Researcher: The target is an Rrf2 family transcriptional regulator from the Parcubacteria group, possibly just one domain of it: MPIFSTRTDYALIMLVGLARKKSFWSLKTLSQEYHLPYRYISRLAVYLKTAGFLKSREGVQGGYMLAKSPKNIKVIDVVEIFEGEFACTRCSKTHGNCPNEKFCGMRGSWLKMQNQLAGILWKFSIADFK

The starting design is a 90-residue minibinder: MEEELYELAQRARNAADEAAIEASPEADMVMMKEMQRFKRRFRQGMSVEEAERFYKRFERIAKKLLGPRAEEFLRLMGEFVELYKKYKSQ

This is the structural model for those sequences.
Amino acid sequence: MPIFSTRTDYALIMLVGLARKKSFWSLKTLSQEYHLPYRYISRLAVYLKTAGFLKSREGVQGGYMLAKSPKNIKVIDVVEIFEGEFACTRCSKTHGNCPNEKFCGMRGSWLKMQNQLAGILWKFSIADFK
Amino acid sequence: MEEELYELAQRARNAADEAAIEASPEADMVMMKEMQRFKRRFRQGMSVEEAERFYKRFERIAKKLLGPRAEEFLRLMGEFVELYKKYKSQ
């Protein structure tokens, strides 16, 4: 069962790919190299740039590159752009071990598991996937 | 049954994303935010009445913003609401 929406997965792949390049890359080249649909990543790039994770440059050698060090781009921050509030912030900061877990509005085991996964994901940055 | 609800919500989210990306940047942003709100309320344990209100809102907004592209999304959301009624009746 997929944890994230398709666009979230593509955004993470896109960021990891750009972290490996360390230079400006066109979306067309990125689309071809990582097998990402161009329409998806062209839209995702706008969201990621607005969030401060990408910067762009125009011209023949332009495109996109990371605006921050890969170590400073947390996976959970990228996920929440596209998923919204993925988990309770308290549970994420306690890595899913929140002492007040049973008083949250959470119901069902799948939703509780999603919150615990978010707590684990808090530890990871784009740099962990190079 | 809980697993089926989660899977339907994810399939509906992906269907909305596919349709909205094809439509416009404005439609994409609105649909993404609406789906984020829906998934948050689902995680928090929304009532059946709330789920039905979400469906009516999606029907109005998705038809307006996406036109015929909304068909698969609305079908999946309808299935979600019917399954949610069964889930909450247990």

What does the site look like?

Modeller: Binder helices 1 and 2 cover the target's N-terminal segment, a largely basic patch comprising R7, R39, Y40, R43 and Y47, the stretch from I81 to G84, and the area around W110. All structures and binding effects here are computed predictions, not laboratory measurements.

Researcher: What does E22K/Q44V do to the starting design?

Modeller: It gives a large predicted loss. Binder E22, in helix 1, forms a salt bridge with target R39, whereas lysine brings a like charge and hardly reaches it. Binder E18 also loses target Y40. In helix 2, V44 picks up packing against target T89, but the charge reversal plausibly outweighs that.

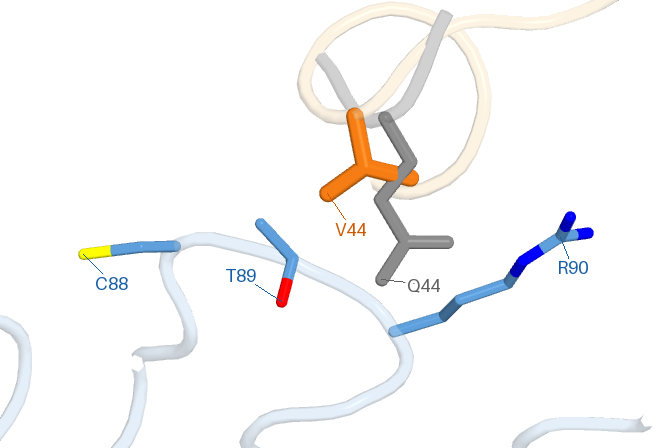
Q44V near target C88, T89 and R90, with the old binder overlaid on the new pose (old side chain gray, new orange, target blue). Here and below, any dashes link polar atoms that lie close in one sampled model; the text follows the consensus of the predictions, so the two can differ.

Researcher: And E3F/R40L, one mutation in each helix?

Modeller: That variant underperforms in silico. Binder E3 rests against target W110, and binder R40 grazes target E85. Neither hydrophobic replacement finds a stable partner, and the binder shifts. An aromatic ring might seem suited to tryptophan, but F3 does not settle against it.

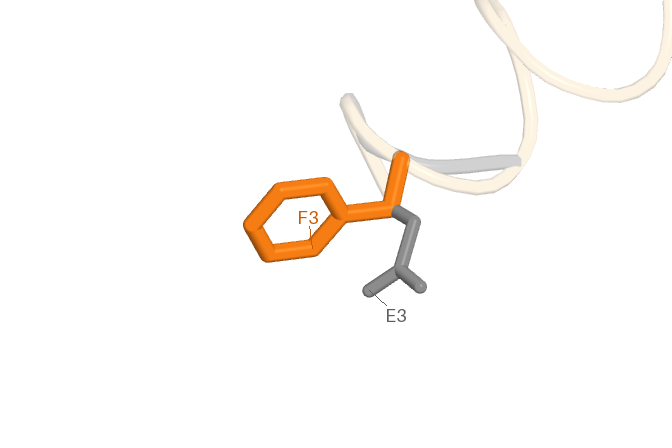
E3F, with the old binder overlaid on the new pose and no target residue near enough to draw.

Researcher: What about E2D/D28R?

Modeller: The predicted loss is large, and the binder can no longer be placed reliably. Binder D28, in helix 2, bridges target R7 and R43 and hydrogen-bonds to target Y47. Putting arginine between two arginines is the likely problem, though shortening binder E2 could also cost its packing on target G108 and W110.

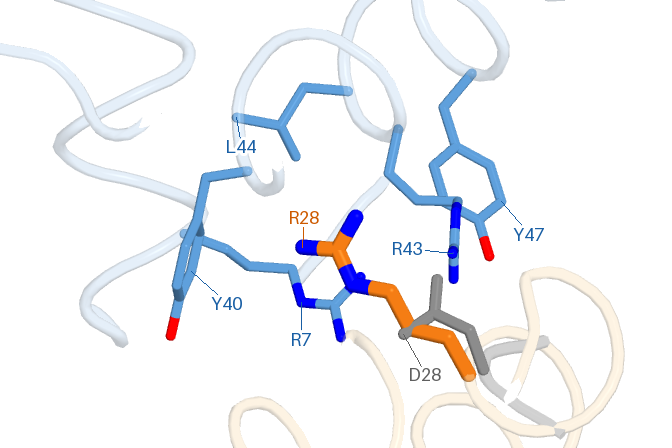
D28R overlaid on the earlier design's pose, among target R7, Y40, R43, L44 and Y47.

Researcher: How does N14D/K39P fare?

Modeller: It underperforms in silico. Binder N14 hydrogen-bonds to the backbone of target T6, and aspartate still bonds to that residue. P39, however, gives up the salt bridge from binder K39 to target E83, and proline may distort helix 2. The pose moves, separating binder E18 from target Y40.

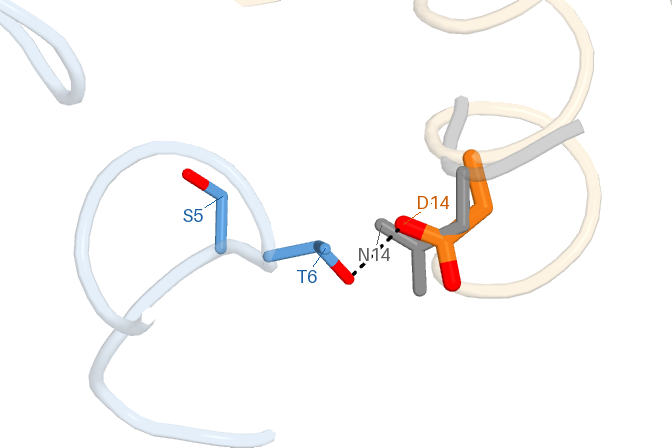
N14D beside target S5 and T6.

Researcher: Take Q10H/E18M, both in helix 1.

Modeller: This is a large predicted loss. Binder H10 packs against target P2, which glutamine only brushes. Binder M18 still lies against target Y40 but lacks glutamate's hydrogen bond, and the pose shifts. Packing alone may be insufficient beside that tyrosine.

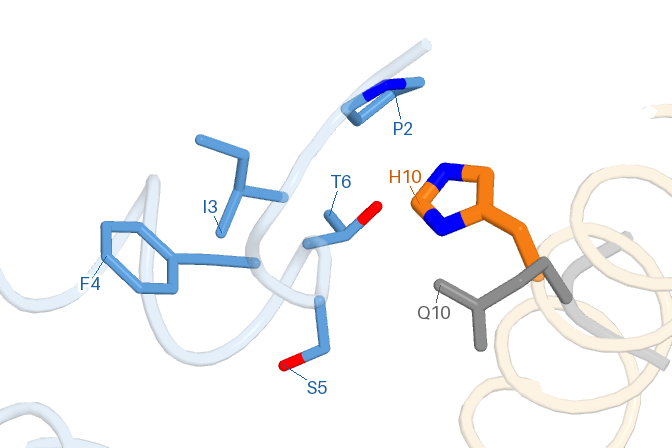
Q10H alongside target P2, I3, F4, S5 and T6.

Researcher: What happens with A20L/P25I?

Modeller: The variant underperforms badly in silico, with no dependable pose. Binder A20 and P25 flank the turn between the helices and only skim target R43, so lost contacts explain little. Larger side chains may crowd the turn, or proline may help start helix 2.

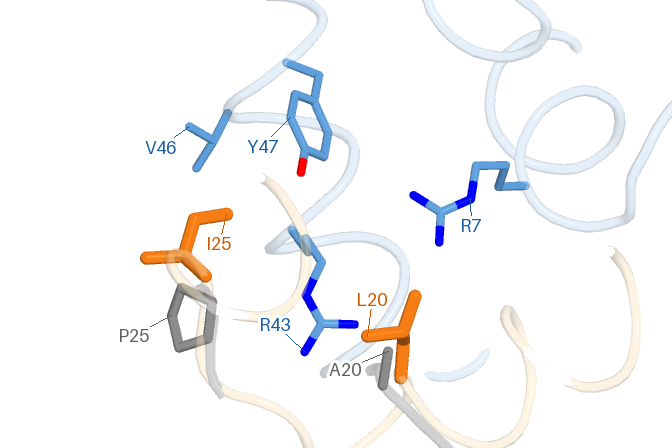
A20L and P25I near target R7, R43, V46 and Y47.

Researcher: And the helix 1 neighbours, D17E/E18R?

Modeller: They bring a large predicted loss. Binder E17 keeps aspartate's salt bridge to target R7 and adds contacts, but R18 gives up the hydrogen bond and packing on target Y40. The binder moves, and its N14 loses target T6. A positive charge probably suits this basic patch poorly.

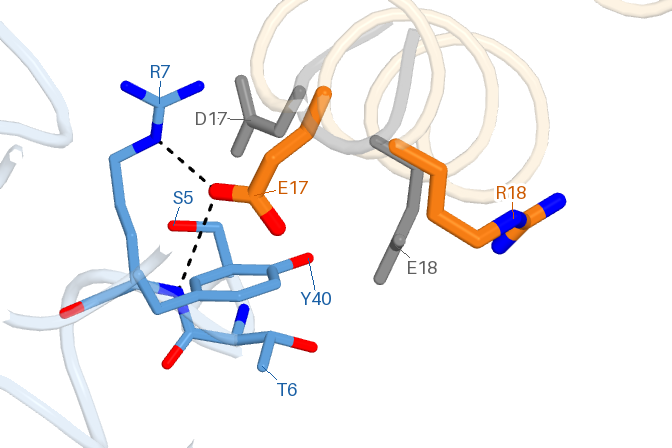
D17E and E18R with target S5, T6, R7 and Y40.

Researcher: What about two aromatics in helix 2, R40Y/R43W?

Modeller: The result is a predicted loss. Binder Y40 gains packing on target A87. Binder R43 bonds to the backbone of target E85 and lies against target L111, while tryptophan does neither and only skims target W110 and Q114. The extra bulk seems to buy little.

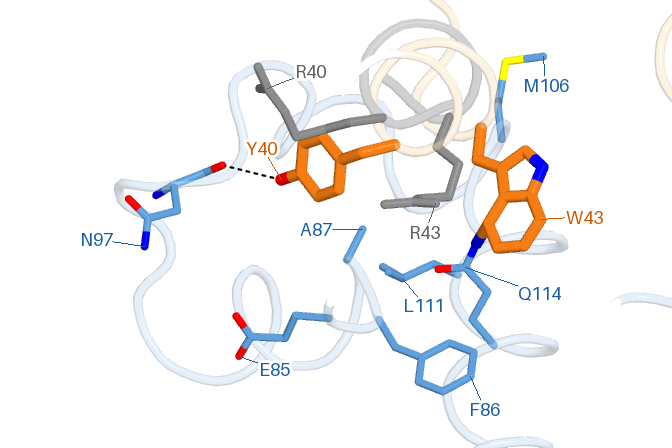
R40Y and R43W near target E85, F86, A87, N97, M106, L111 and Q114.

Researcher: How about P25I/D28N?

Modeller: It underperforms by a wide margin in silico, and its placement is uncertain. Asparagine resembles binder D28 in shape but cannot form its salt bridges to target R7 and R43. That suggests the charge matters, although P25I, shared with another poorly placed variant, could also be responsible.

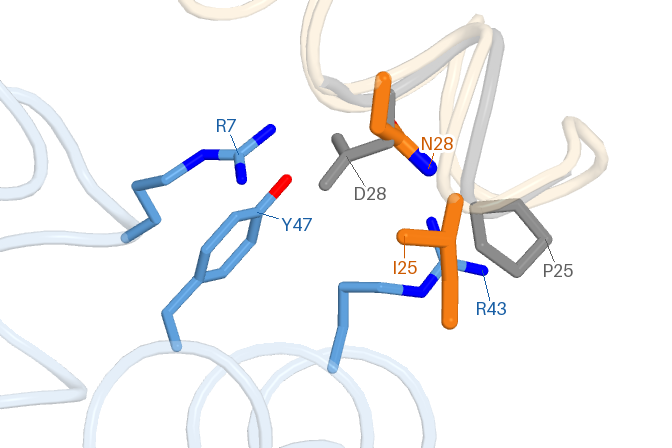
D28N and P25I overlaid on the earlier design's pose, beside target R7, R43 and Y47.

Researcher: What does Y6R/M32F give?

Modeller: A large predicted loss, without a trustworthy pose. Binder Y6 packs against target M1, and binder M32 fits among target R7, Y47 and F82. A rigid ring may not fit where flexible methionine does, and arginine may be a poor substitute beside target M1.

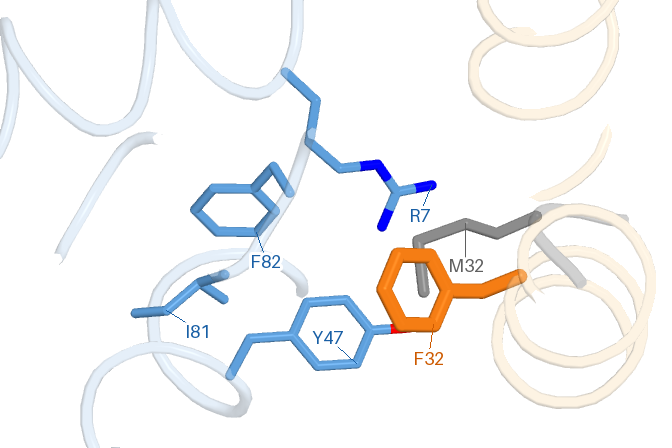
M32F among target R7, Y47, I81 and F82.

Researcher: And E3K/D17E?

Modeller: This pair underperforms in silico. Binder K3 loses the contact with target W110. Binder E17 retains the salt bridge to target R7 and bonds to target S5. As in the other D17E variant, the pose shifts and binder N14 loses target T6, so the longer acid may displace helix 1.

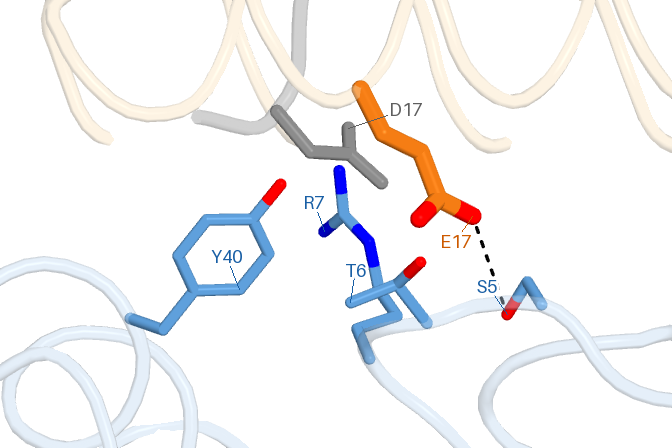
D17E with target S5, T6, R7 and Y40.

Researcher: What if two helix 2 side chains shrink, with M32A/Q36N?

Modeller: The predicted loss is large, and no pose is convincing. Alanine probably leaves a gap where binder M32 meets target Y47 and F82. Binder Q36 hydrogen-bonds to the backbone of target I81 and F82, which asparagine, one carbon shorter, may be unable to reach.

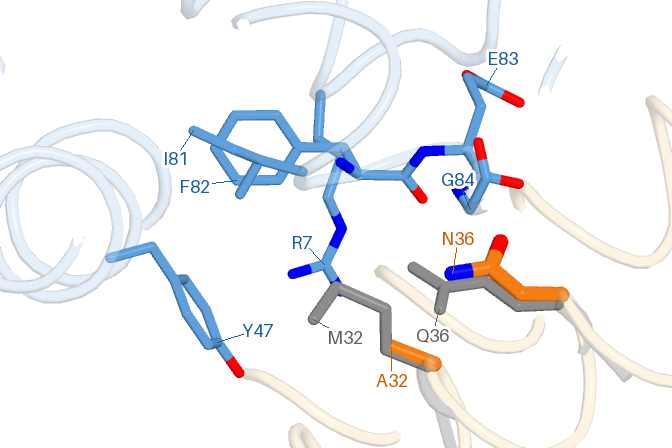
M32A and Q36N overlaid on the earlier design's pose, near target R7, Y47, I81, F82, E83 and G84.

Researcher: How does Q10L/R43A do?

Modeller: It outperforms the start in silico and becomes the current lead. Binder L10 packs against target P2, a reasonable nonpolar match. Histidine makes that contact too, in a variant that also changes E18, so the contact guarantees nothing. Binder A43 gives up arginine's contacts with target E85 and L111 and merely brushes target A87. Those contacts appear dispensable, but neither mutation can take sole credit.

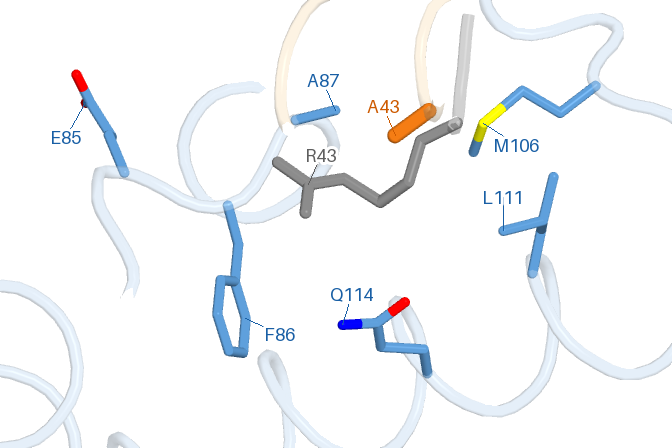
R43A near target E85, F86, A87, M106, L111 and Q114.

Researcher: On that background, what does D17A/E18R do?

Modeller: It causes a large predicted loss and leaves the pose unresolved. Alanine removes the salt bridge from binder D17 to target R7, while arginine replaces the acid bonded to target Y40. Two negative charges become one positive, probably a poor match for the target's arginines.

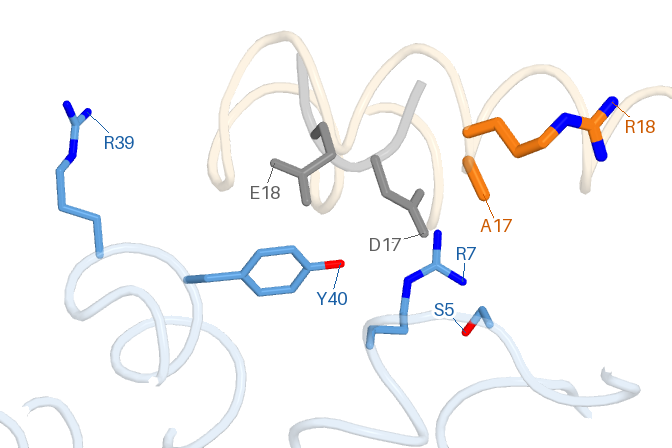
D17A and E18R near target S5, R7, R39 and Y40.

Researcher: And L10F/E18K?

Modeller: It underperforms the current lead in silico. Binder F10 packs on target P2 as leucine does, but binder K18 scarcely meets target Y40. Backbone hydrogen bonds from binder Y6 to target I3 and from binder M29 to target Y47 also disappear. Losing the glutamate is again a plausible cause.

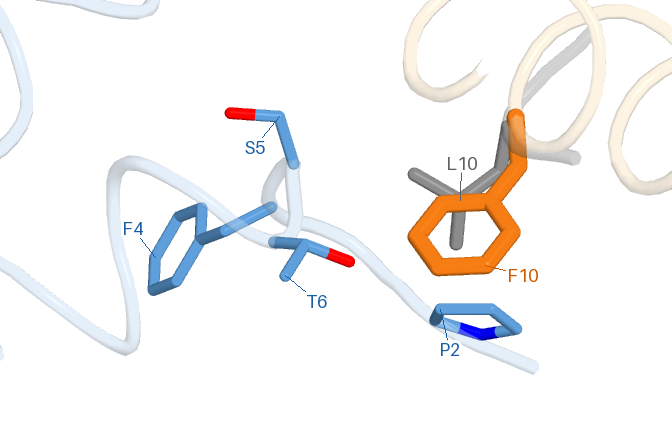
L10F beside target P2, F4, S5 and T6.

Researcher: What about N14A/E18D, which keeps the negative charge?

Modeller: The predicted loss is large. Binder D18 still hydrogen-bonds to target Y40 but no longer packs against it, and binder A14 cannot bond to target T6. Binder Y6, L10 and R13 also lose contacts with the target's N-terminal segment. Glutamate's length may matter alongside its charge, though N14A could explain the loosening.

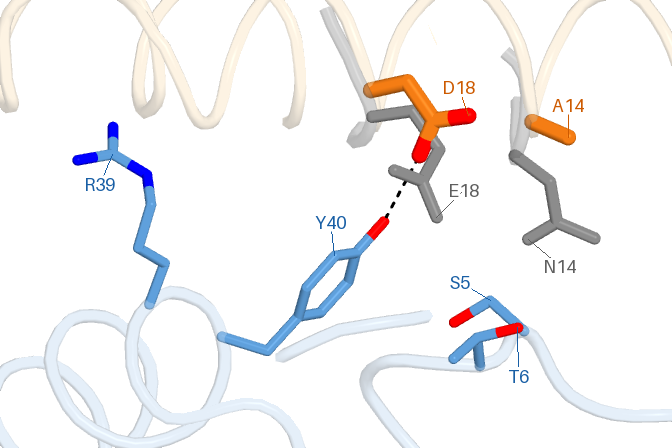
N14A and E18D with target S5, T6, R39 and Y40.

Researcher: What comes of E7R/M29F?

Modeller: A predicted gain, so both mutations join Q10L/R43A in the current lead. Binder R7 packs against target M1, just as glutamate does. Binder F29 only grazes target Y47, losing methionine's backbone hydrogen bond, and binder M32 loses its packing on target R7. The contacts do not explain this gain.

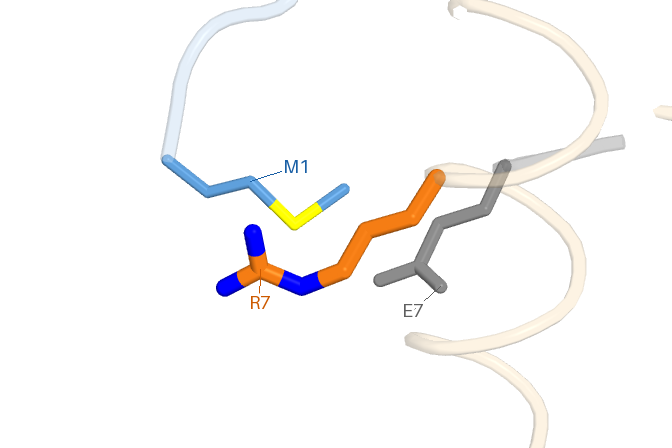
E7R beside target M1.

Researcher: How about E22S/S24E, around the turn?

Modeller: It underperforms the current lead heavily in silico. Binder S22 loses the salt bridge to target R39. Binder E24 forms none with target R43 and loses serine's backbone hydrogen bond to it. The pose shifts, pulling binder Y6 and R7 off target M1. Acid placement seems to matter, since net charge is unchanged.

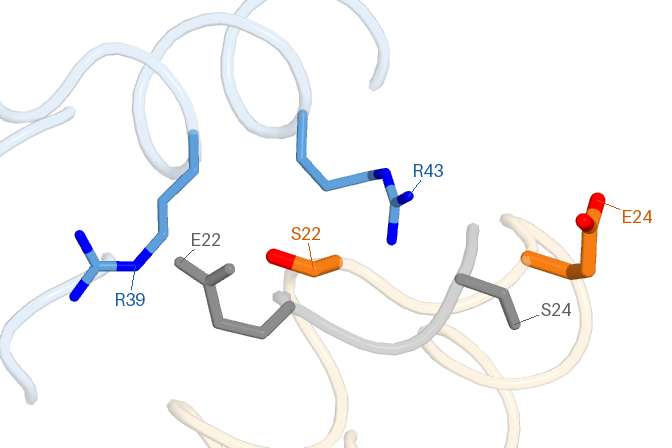
E22S and S24E near target R39 and R43.

Researcher: And A16S/F42L?

Modeller: There is essentially no predicted change, and the current lead stays. Binder position 16, in helix 1, has no lasting target contact as either residue. In helix 2, binder L42 adds packing against target W110, with no evident benefit for the pair.

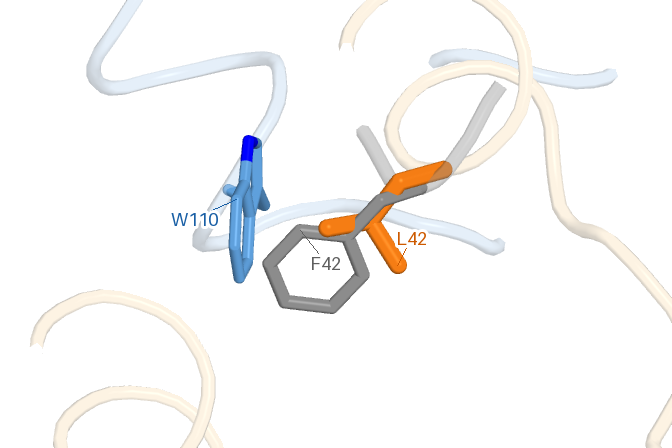
F42L beside target W110.

Researcher: Which design is best overall?

Modeller: E7R/Q10L/M29F/R43A shows a large predicted gain over the start and a confidently modelled interface. Its sequence is: MEEELYRLALRARNAADEAAIEASPEADFVMMKEMQRFKRRFAQGMSVEEAERFYKRFERIAKKLLGPRAEEFLRLMGEFVELYKKYKSQ

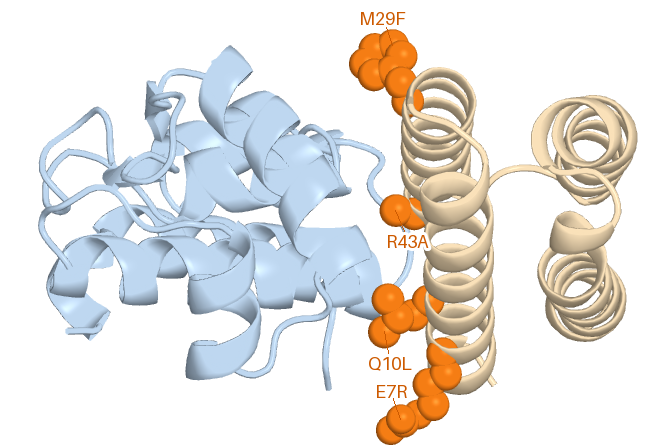
The final complex, with the target pale blue, the binder pale orange and side chains differing from the start as orange spheres.

Researcher: So what does this target want from a binder?

Modeller: Since mutations come in pairs, individual preferences are inferences. The predictions favor precisely placed acids facing the basic patch: binder D17 for target R7, E22 for target R39, and D28 for target R7 and R43. Binder E18 packs and hydrogen-bonds with target Y40, and in the final design also bridges to target R39.

They also favor flexible, nonpolar M32 against target Y47 and F82, amides at binder N14 and Q36 to reach the target's backbone, and positive R13 and K39 beside target E83. At the target's N-terminus, binder Y6 and L10 supply packing, while binder position 43 can be small.

The predictions argue against neutralizing, reversing or resizing those acids, replacing M32 with a ring or a much smaller residue, crowding the turn, or putting proline within helix 2. They favor preserving this arrangement of charges, hydrogen bonds and packing over adding contacts at its edges.